# Learning from substitutions in a minibinder against a cupin protein

The target is a cupin domain-containing protein from Stenotrophomonas.

Target sequence: MSTVDQLVAQLQLAPHPEGGYFRRFHESPQHIIVEGVTRPALTAIHYLLGAGQGSAWHRIDAEEIWQWQAGEPLQLLLWEGNGAAIKQIELGAIGDGRQSLAIVPRGVWQAARPLGSHALVSCMVAPGFLWSGFELMAASSDDAVWLQTHDGWV

Starting binder sequence: NKRIRRLRSILLYFIGQFAKNFKKFKKKPDSPEDKKIAKSELKDLLAMIKIALERLIDAIKAAKQ

The predicted pose of the binder on its target:
Amino acid sequence: MSTVDQLVAQLQLAPHPEGGYFRRFHESPQHIIVEGVTRPALTAIHYLLGAGQGSAWHRIDAEEIWQWQAGEPLQLLLWEGNGAAIKQIELGAIGDGRQSLAIVPRGVWQAARPLGSHALVSCMVAPGFLWSGFELMAASSDDAVWLQTHDGWV
Amino acid sequence: NKRIRRLRSILLYFIGQFAKNFKKFKKKPDSPEDKKIAKSELKDLLAMIKIALERLIDAIKAAKQ
Repeated sequence: MSTVDQLVAQLQLAPHPEGGYFRRFHESPQHIIVEGVTRPALTAIHYLLGAGQGSAWHRIDAEEIWQWQAGEPLQLLLWEGNGAAIKQIELGAIGDGRQSLAIVPRGVWQAARPLGSHALVSCMVAPGFLWSGFELMAASSDDAVWLQTHDGWV
Repeated sequence: NKRIRRLRSILLYFIGQFAKNFKKFKKKPDSPEDKKIAKSELKDLLAMIKIALERLIDAIKAAKQ
């Protein structure tokens, strides 16, 4: 039984459609209104990425915190679009040029992959996550083509 | 193709979850709150199916190139 399989069982994770495995473990009972939309103040998930199971390029209509918890380091890419430079962050235990936490601003494209067998993180979203605010980057889009030719994986 | 098989499994998983939750939704719940929760869960599952399907289609197109 692989470490990924063990963590999926231990944390009761399900597949995430963008990649990897997740489970929501917190949803604020308090709600806020942003641009006419009522949503939880905060949501949080466990998020597990195994080798070859990276988080595909996506963006959301809220801020997202990635906090590294266990496993191998995680490479996180941020991109503002329109030919902007790709920002690379390496998440892991503090030290050796790594940080344990990163914040993805609202509307910024993000993608991630483990640098080894797996990475376990927590992802906190404020205001709380809504699928209506989730956008997956189409693999055939001009943006995806640009990223592929500029060291932005895909 | 291993990637295509994996993505197909993920899509089938969400379709199965939708079918399971749709059966629960069709069952008359005892409260309006239970019905609201069930409806919200079905909506989330449809969003996840759409994403999983889009990823699978993209992978199939990439494999044909």

All structures and changes in binding described here are computed predictions, with no measurement behind them.

## 1. M48K + I51F + A52Q

What happens when the binder's second helix takes on a lysine, a phenylalanine and a glutamine? The combination is predicted to be severely damaging. In the starting design, binder Met48 and Ile51 rest against target Pro17 and Trp131, with Ile51 also reaching target Phe134, while binder Ala52 grazes Pro17. The candidate has no reliable placement. A charge beside those rings may be costly, though any of the substitutions could contribute. The starting design remains the template, the best design so far.

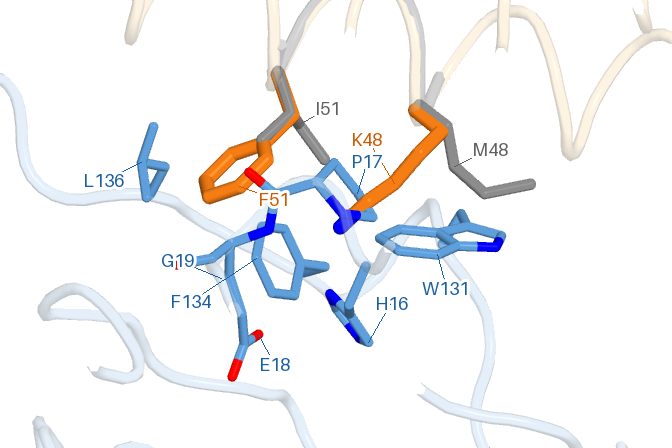
M48K + I51F are overlaid on the earlier pose, with old side chains gray, new ones orange, and target residues, including Pro17, Trp131 and Phe134, blue. The close-ups each come from a single predicted structure, whose polar contacts are dashed; only those that persist from model to model count as bonds in the text.

## 2. M48L + A52G

How does the binder fare with leucine at 48 and glycine at 52? This pair is predicted to be very harmful, and the template stands. The contacts of binder Met48 with target Pro17 and Trp131 give way to an uncertain pose. Branched leucine may fit less well than flexible methionine, or glycine may loosen the helix.

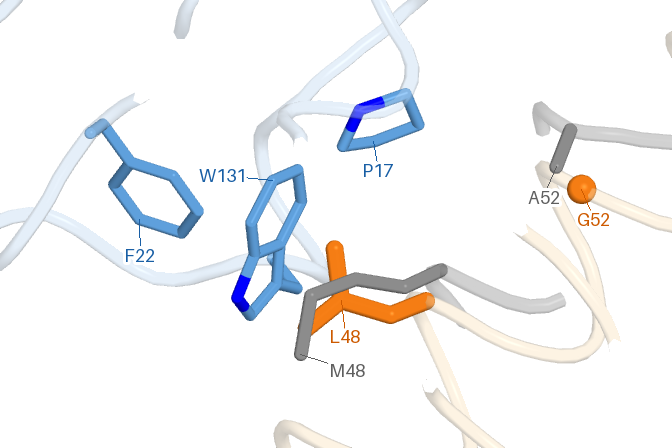
M48L + A52G appear beside target Pro17, Phe22 and Trp131.

## 3. I10V + E54Q

What comes of shortening Ile10 in the binder's first helix and neutralizing Glu54 in its second? The result is predicted to be helpful, and this candidate becomes the template. Binder Val10 still meets target Pro15, Gln54 still meets target Leu136, and binder Arg55 gains a contact with target Ala56. Such similar contacts do not clearly explain the improvement.

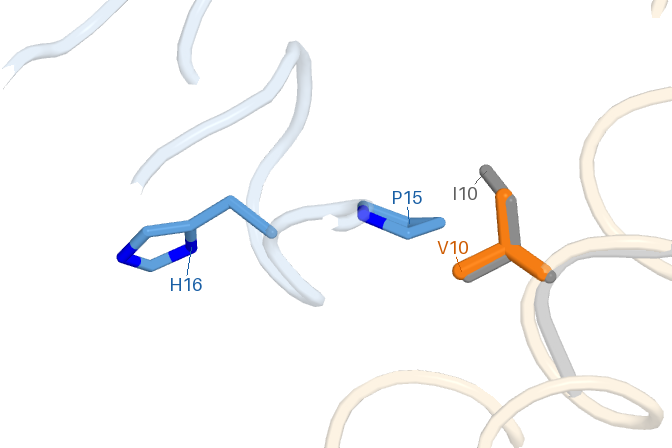
I10V is shown with target Pro15 and His16.

## 4. F14L + M48N + Q54M

Can the binder take leucine at 14, asparagine at 48 and methionine at 54? The set is predicted to be highly damaging and is dropped. In the template, Phe14 on the first helix lies along target Pro15, His16 and Pro17, while Met48 meets target Pro17 and Trp131, and Gln54 meets target Leu136. The candidate cannot be placed reliably, perhaps because it offers Pro17 less nonpolar cover.

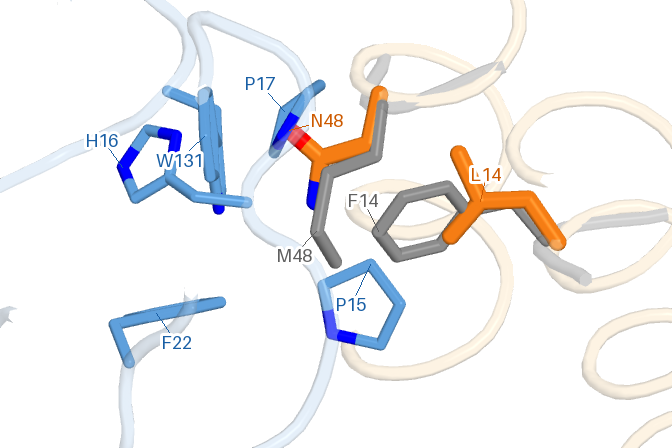
M48N + F14L are overlaid on the earlier pose near target Pro15, Pro17 and Trp131.

## 5. R6E + E41T

Does it matter if binder position 6 reverses its charge and position 41 becomes neutral? The pair is predicted to be advantageous and joins the template. Binder Arg6 hydrogen-bonds to the backbone of target Gly52, whereas Glu6 has no lasting target contact, nor does either residue at 41. Binder Arg55 trades its contact with target Ala56 for a hydrogen bond to the backbone of target Pro17. That bond may help, but neither substitution can be credited alone.

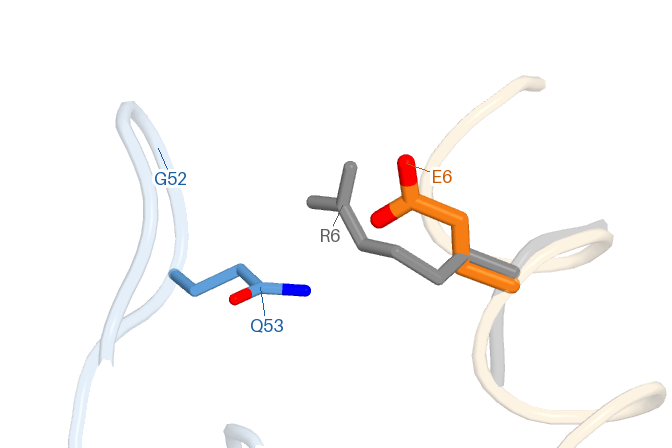
R6E is shown with target Gly52 and Gln53.

## 6. F14S + A47S + I51L

What do serines at binder positions 14 and 47 do alongside leucine at 51? Together they are predicted to be strongly harmful, so the template holds. Ser47 keeps alanine's contact with target Trp131 and adds target Ser132, and Leu51 keeps isoleucine's partners. Ser14, however, lets go of target Pro15 through Pro17. The binder shifts, and its Arg55 loses the bond to target Glu18. Removing the aromatic ring is a plausible cause.

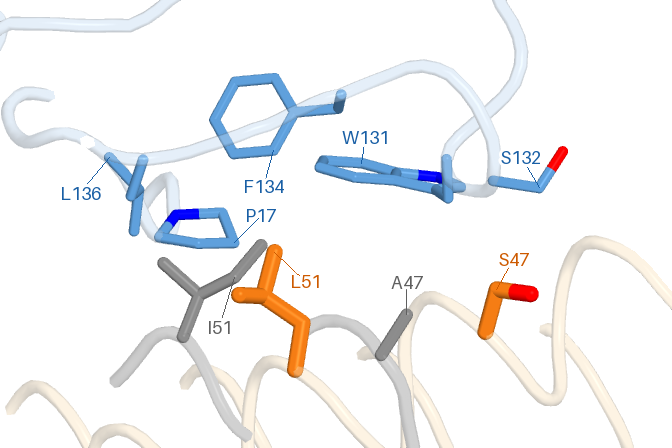
I51L + A47S appear with target Pro17, Trp131, Ser132 and Phe134.

## 7. V10A + D58G

What if binder Val10 shrinks to alanine and Asp58 to glycine? The trimming is predicted to be severely harmful and is not kept. In the template, these residues touch target Pro15 and Ala139, respectively. No dependable pose emerges for the candidate, suggesting that these outer contacts matter or that glycine weakens the second helix.

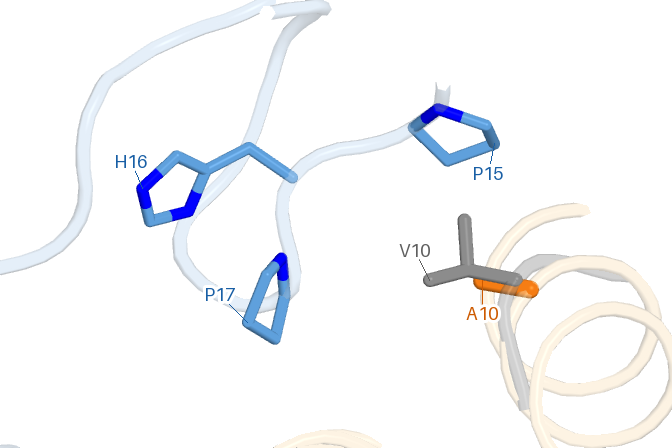
V10A is overlaid on the earlier pose beside target Pro15, His16 and Pro17.

## 8. Y13F + Q54M + R55Y

How does a less polar binder, with Phe13, Met54 and Tyr55, compare? The change is predicted to be very damaging, leaving the template in place. Like tyrosine, Phe13 leans on target Ala14 and Pro15, but Met54 loses glutamine's contact with target Leu136. Tyr55 hydrogen-bonds to the target backbone at Leu136 instead of Pro17 and Glu18. As the pose moves, binder Phe14 leaves target His16 and Pro17, and binder Asp44 leaves target Trp131. Arginine's bonds may help keep the helices aligned on the site.

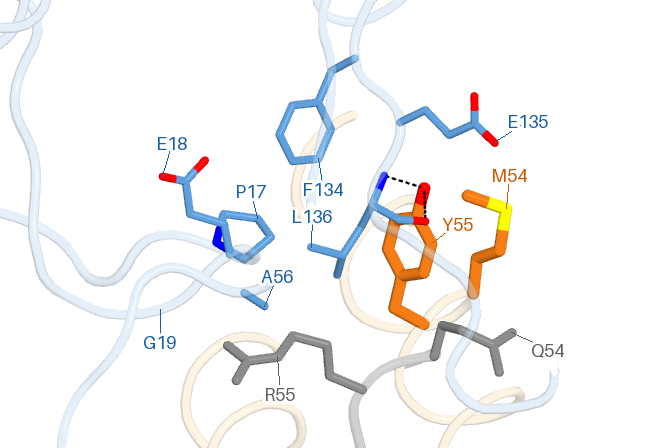
R55Y + Q54M appear near target Pro17, Glu18 and Leu136.

## 9. F14L + R55E

What follows from leucine at binder position 14 and a charge reversal at 55? This pairing is predicted to be highly harmful and is discarded. Both original residues hold the target stretch around Pro17, and without them the placement is uncertain. Glutamate cannot donate arginine's hydrogen bonds and may repel target Glu18, while leucine lacks phenylalanine's flat face.

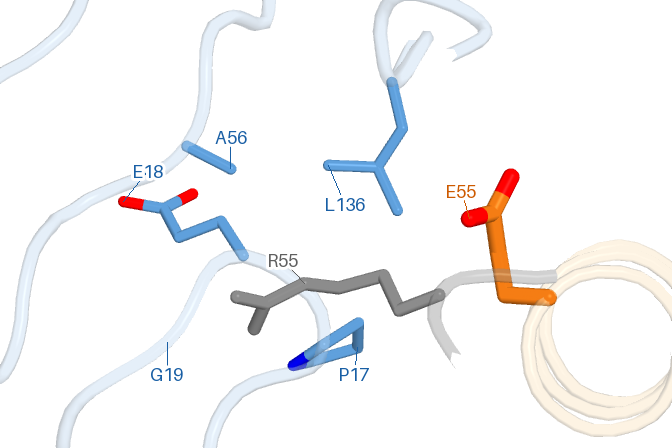
R55E is shown with target Pro17, Glu18 and Leu136.

## 10. M48Y + D58L

Would tyrosine at binder position 48 and leucine at 58 suit the target? They are predicted to be strongly damaging, and the template is unchanged. Binder Met48 normally sits against target Pro17 and Trp131, and Asp58 against target Ala139, but this candidate finds no convincing pose. A rigid ring may not fit where methionine bends, although the loss of aspartate could also matter.

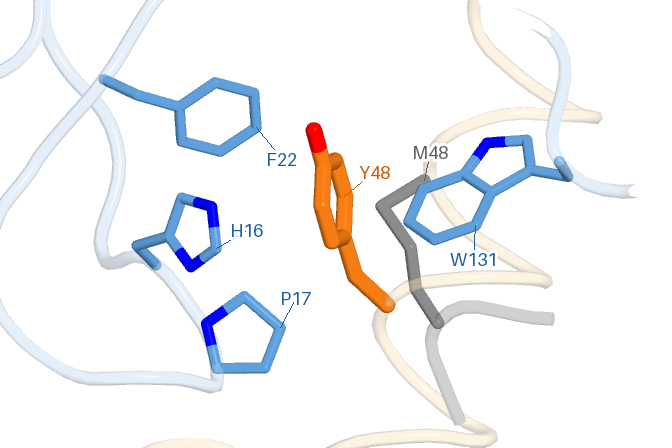
M48Y appears among target His16, Pro17, Phe22 and Trp131.

## 11. A47T + I51A

What happens if binder position 47 grows to threonine while 51 shrinks to alanine? The exchange is predicted to be very harmful and is set aside. Both template residues touch target Trp131, and Ile51 also spans target Pro17 and Phe134. The new pose is unresolved, plausibly because alanine leaves this hydrophobic patch poorly covered.

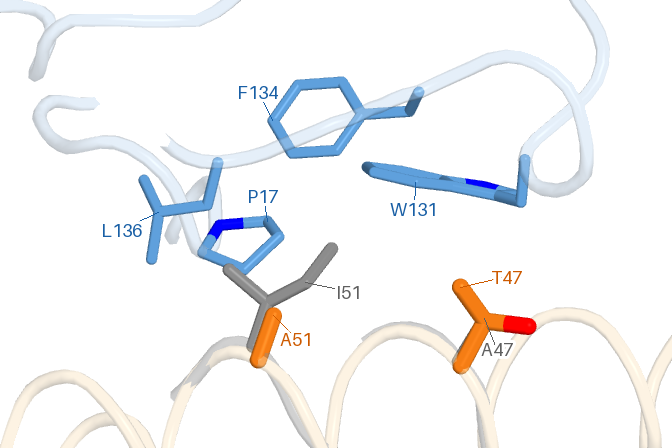
I51A + A47T are overlaid on the earlier pose near target Pro17, Trp131 and Phe134.

## 12. Y13H + I51V + R55T

How do smaller side chains at binder positions 13, 51 and 55 perform? They are predicted to be harmful, so the template stays. His13 loses tyrosine's hold on target Ala14 and Pro15, while Val51 retains isoleucine's partners. Thr55 touches target Pro17 and Leu136 without arginine's backbone bonds. The binder repositions, bonding its Arg3 to the backbone of target Pro17 and its Glu6 to target Tyr21, but these gains apparently do not offset the losses.

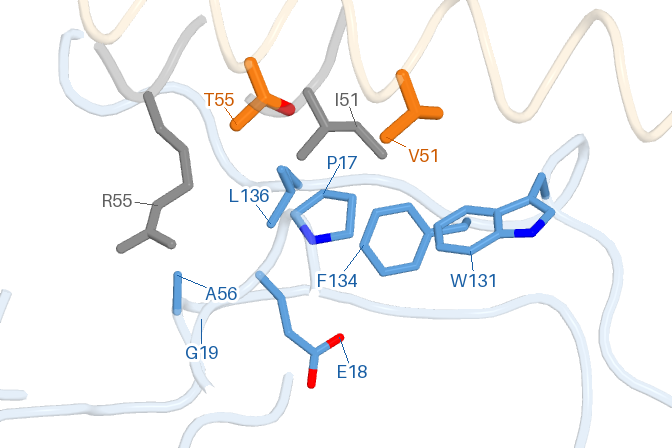
I51V + R55T appear with target Pro17, Glu18, Trp131 and Leu136.

## 13. Y13R + R55F

What if the binder carries arginine at 13 and phenylalanine at 55? This candidate's substitutions are predicted to be damaging and go no further. Arg13 stays against target Ala14 and bonds to the backbone of target Pro15. Phe55 touches target Pro17, Glu18 and Leu136 but cannot supply arginine's hydrogen bonds. In the altered pose, binder Phe14 leaves target Pro15 and His16, and binder Met48 leaves Pro17, which may add to the cost.

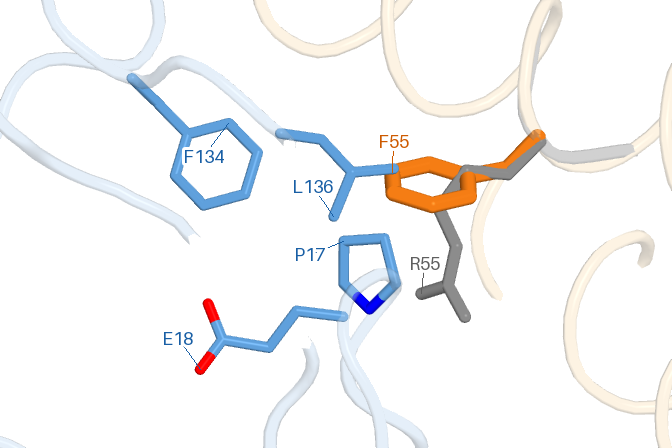
R55F is shown near target Pro17, Glu18 and Leu136, with the old binder overlaid on the new pose.

## 14. Y13V + F14L + M48E

Can valine and leucine replace the binder's rings at 13 and 14, with glutamate at 48? The trio is predicted to be severely damaging, and the template is retained. The original rings cover target Ala14 through Pro17, and the candidate has no trustworthy placement. It probably suffers from reduced cover, from a charge beside target Trp131 where methionine normally sits, or from both.

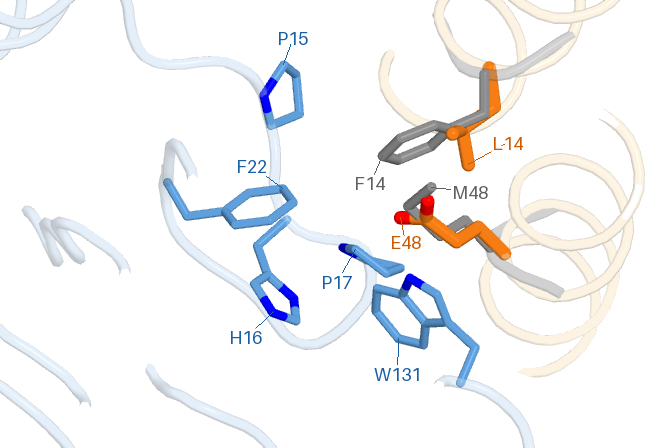
M48E + F14L are overlaid on the earlier pose beside target Pro15, Pro17 and Trp131.

## 15. D44Y + M48I

What is the effect of tyrosine at binder position 44 and isoleucine a helical turn away at 48? It is predicted to be highly damaging, and neither substitution is kept. Binder Asp44 and Met48 both lie against target Trp131, but their replacements cannot be located with confidence. Since isoleucine is also nonpolar, shape may matter at 48, or tyrosine may crowd the target's ring.

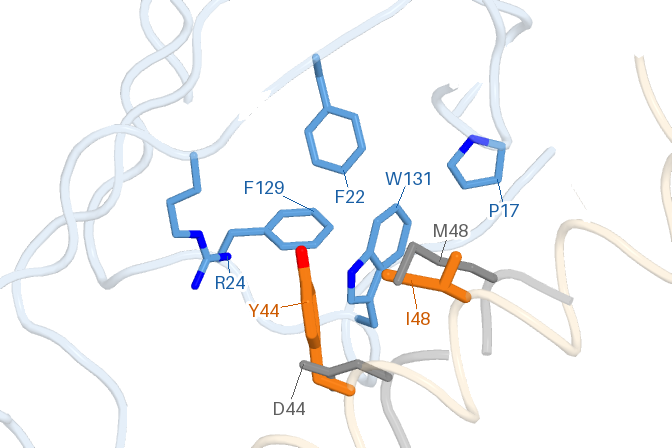
M48I + D44Y appear with target Phe22, Arg24, Phe129 and Trp131.

## 16. Y13K + F14A + A47N

How does the binder respond to lysine at 13, alanine at 14 and asparagine at 47? These substitutions are predicted to be strongly harmful and are left behind. The template's rings against target Pro15 are gone, a polar amide replaces the methyl beside target Trp131, and no clear pose remains. Lost nonpolar contact is a likely explanation.

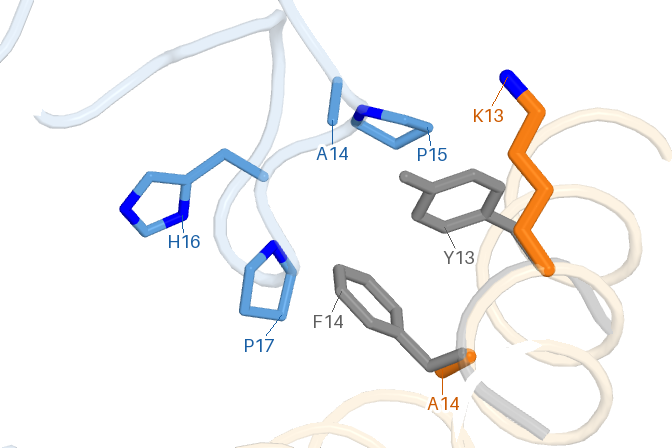
Y13K + F14A are overlaid on the earlier pose along target Ala14, Pro15, His16 and Pro17.

## 17. D44Y + R55V

What if the charged binder residues Asp44 and Arg55 become tyrosine and valine? The outcome is predicted to be very damaging, so the template carries on. The candidate's placement is unreliable. Valine cannot reproduce arginine's bonds to the backbone of target Pro17 and Glu18, and tyrosine may fit less well than aspartate beside target Trp131.

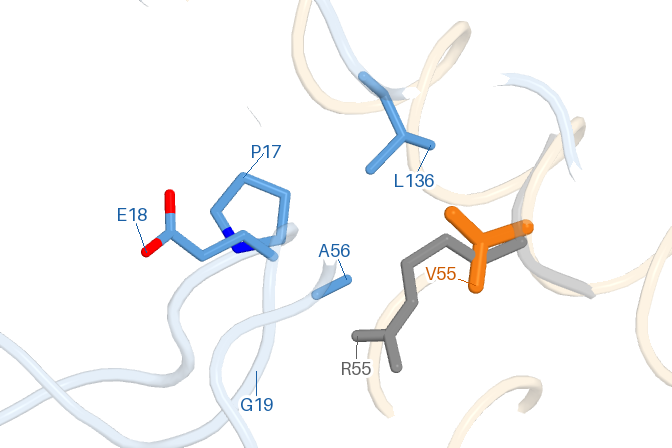
R55V is overlaid on the earlier pose near target Pro17, Glu18 and Leu136.

## 18. F14Y + A47L + I51W

How do larger side chains at binder positions 14, 47 and 51 perform? They are predicted to be helpful, and the candidate becomes the template. Tyr14 keeps a ring against target Pro15 and Pro17, giving up His16 but hydrogen-bonding to the Pro15 backbone. Leu47, like alanine, meets target Trp131. Trp51 leaves target Pro17, retains Trp131 and Phe134, and extends to Glu135 and Leu136, while binder Gln54 moves from target Leu136 to Ala138. Broader packing and the new bond may both contribute, though their effects cannot be separated.

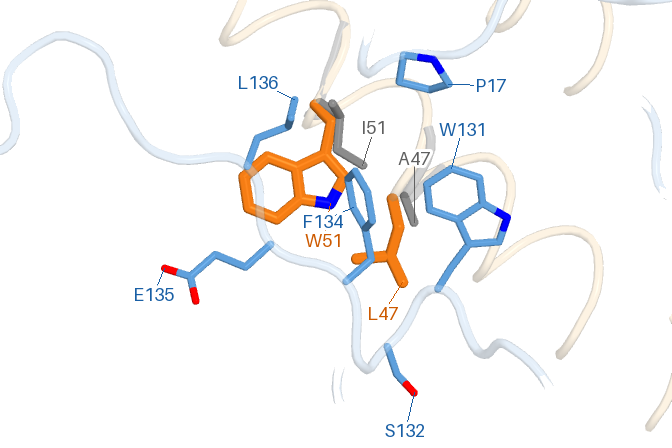
I51W + A47L appear with target Trp131, Phe134, Glu135 and Leu136.

## The resulting design and its lessons

The best design overall is: NKRIRELRSVLLYYIGQFAKNFKKFKKKPDSPEDKKIAKSTLKDLLLMIKWALQRLIDAIKAAKQ

It carries R6E + I10V + F14Y + E41T + A47L + I51W + E54Q. Relative to the start, this set is predicted to be highly advantageous, and the interface is modelled with confidence.

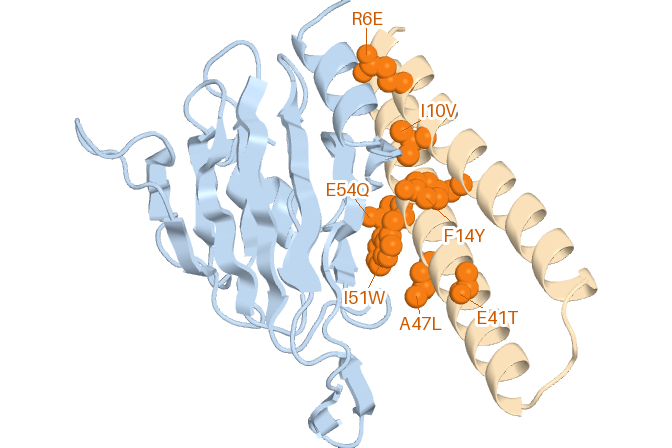
The whole final complex shows the target in pale blue and the binder in pale orange, with side chains that differ from the start as orange spheres.

Because every candidate combines substitutions, preferences at single positions are inferences. On the binder's first helix, the predictions favor valine at 10 and aromatic rings at 13 and 14, covering target Ala14, Pro15 and Pro17. Flat rings suit proline's nonpolar face, and tyrosine at 14 adds a backbone hydrogen bond.

On the second helix, they favor a hydrophobic cluster around target Trp131: leucine at 47, tryptophan at 51, and flexible methionine at 48, which also reaches target Pro17 and Phe22. Polar binder residues border it, with Asp44 against target Trp131, Gln54 against target Ala138, and Asp58 bonding to the backbone of target Ala139. Arginine is preferred at binder position 55, where it can lie along target Leu136 while donating a hydrogen bond to the backbone of target Glu18.

The predictions disfavor combinations that remove the binder's ring at 14, put polar side chains at 47, cut 10 or 51 down to alanine, or introduce glycine into the second helix. They also favor keeping binder Tyr13, Asp44, Met48, Arg55 and Asp58, since every candidate that replaces one of them is predicted to bind less well.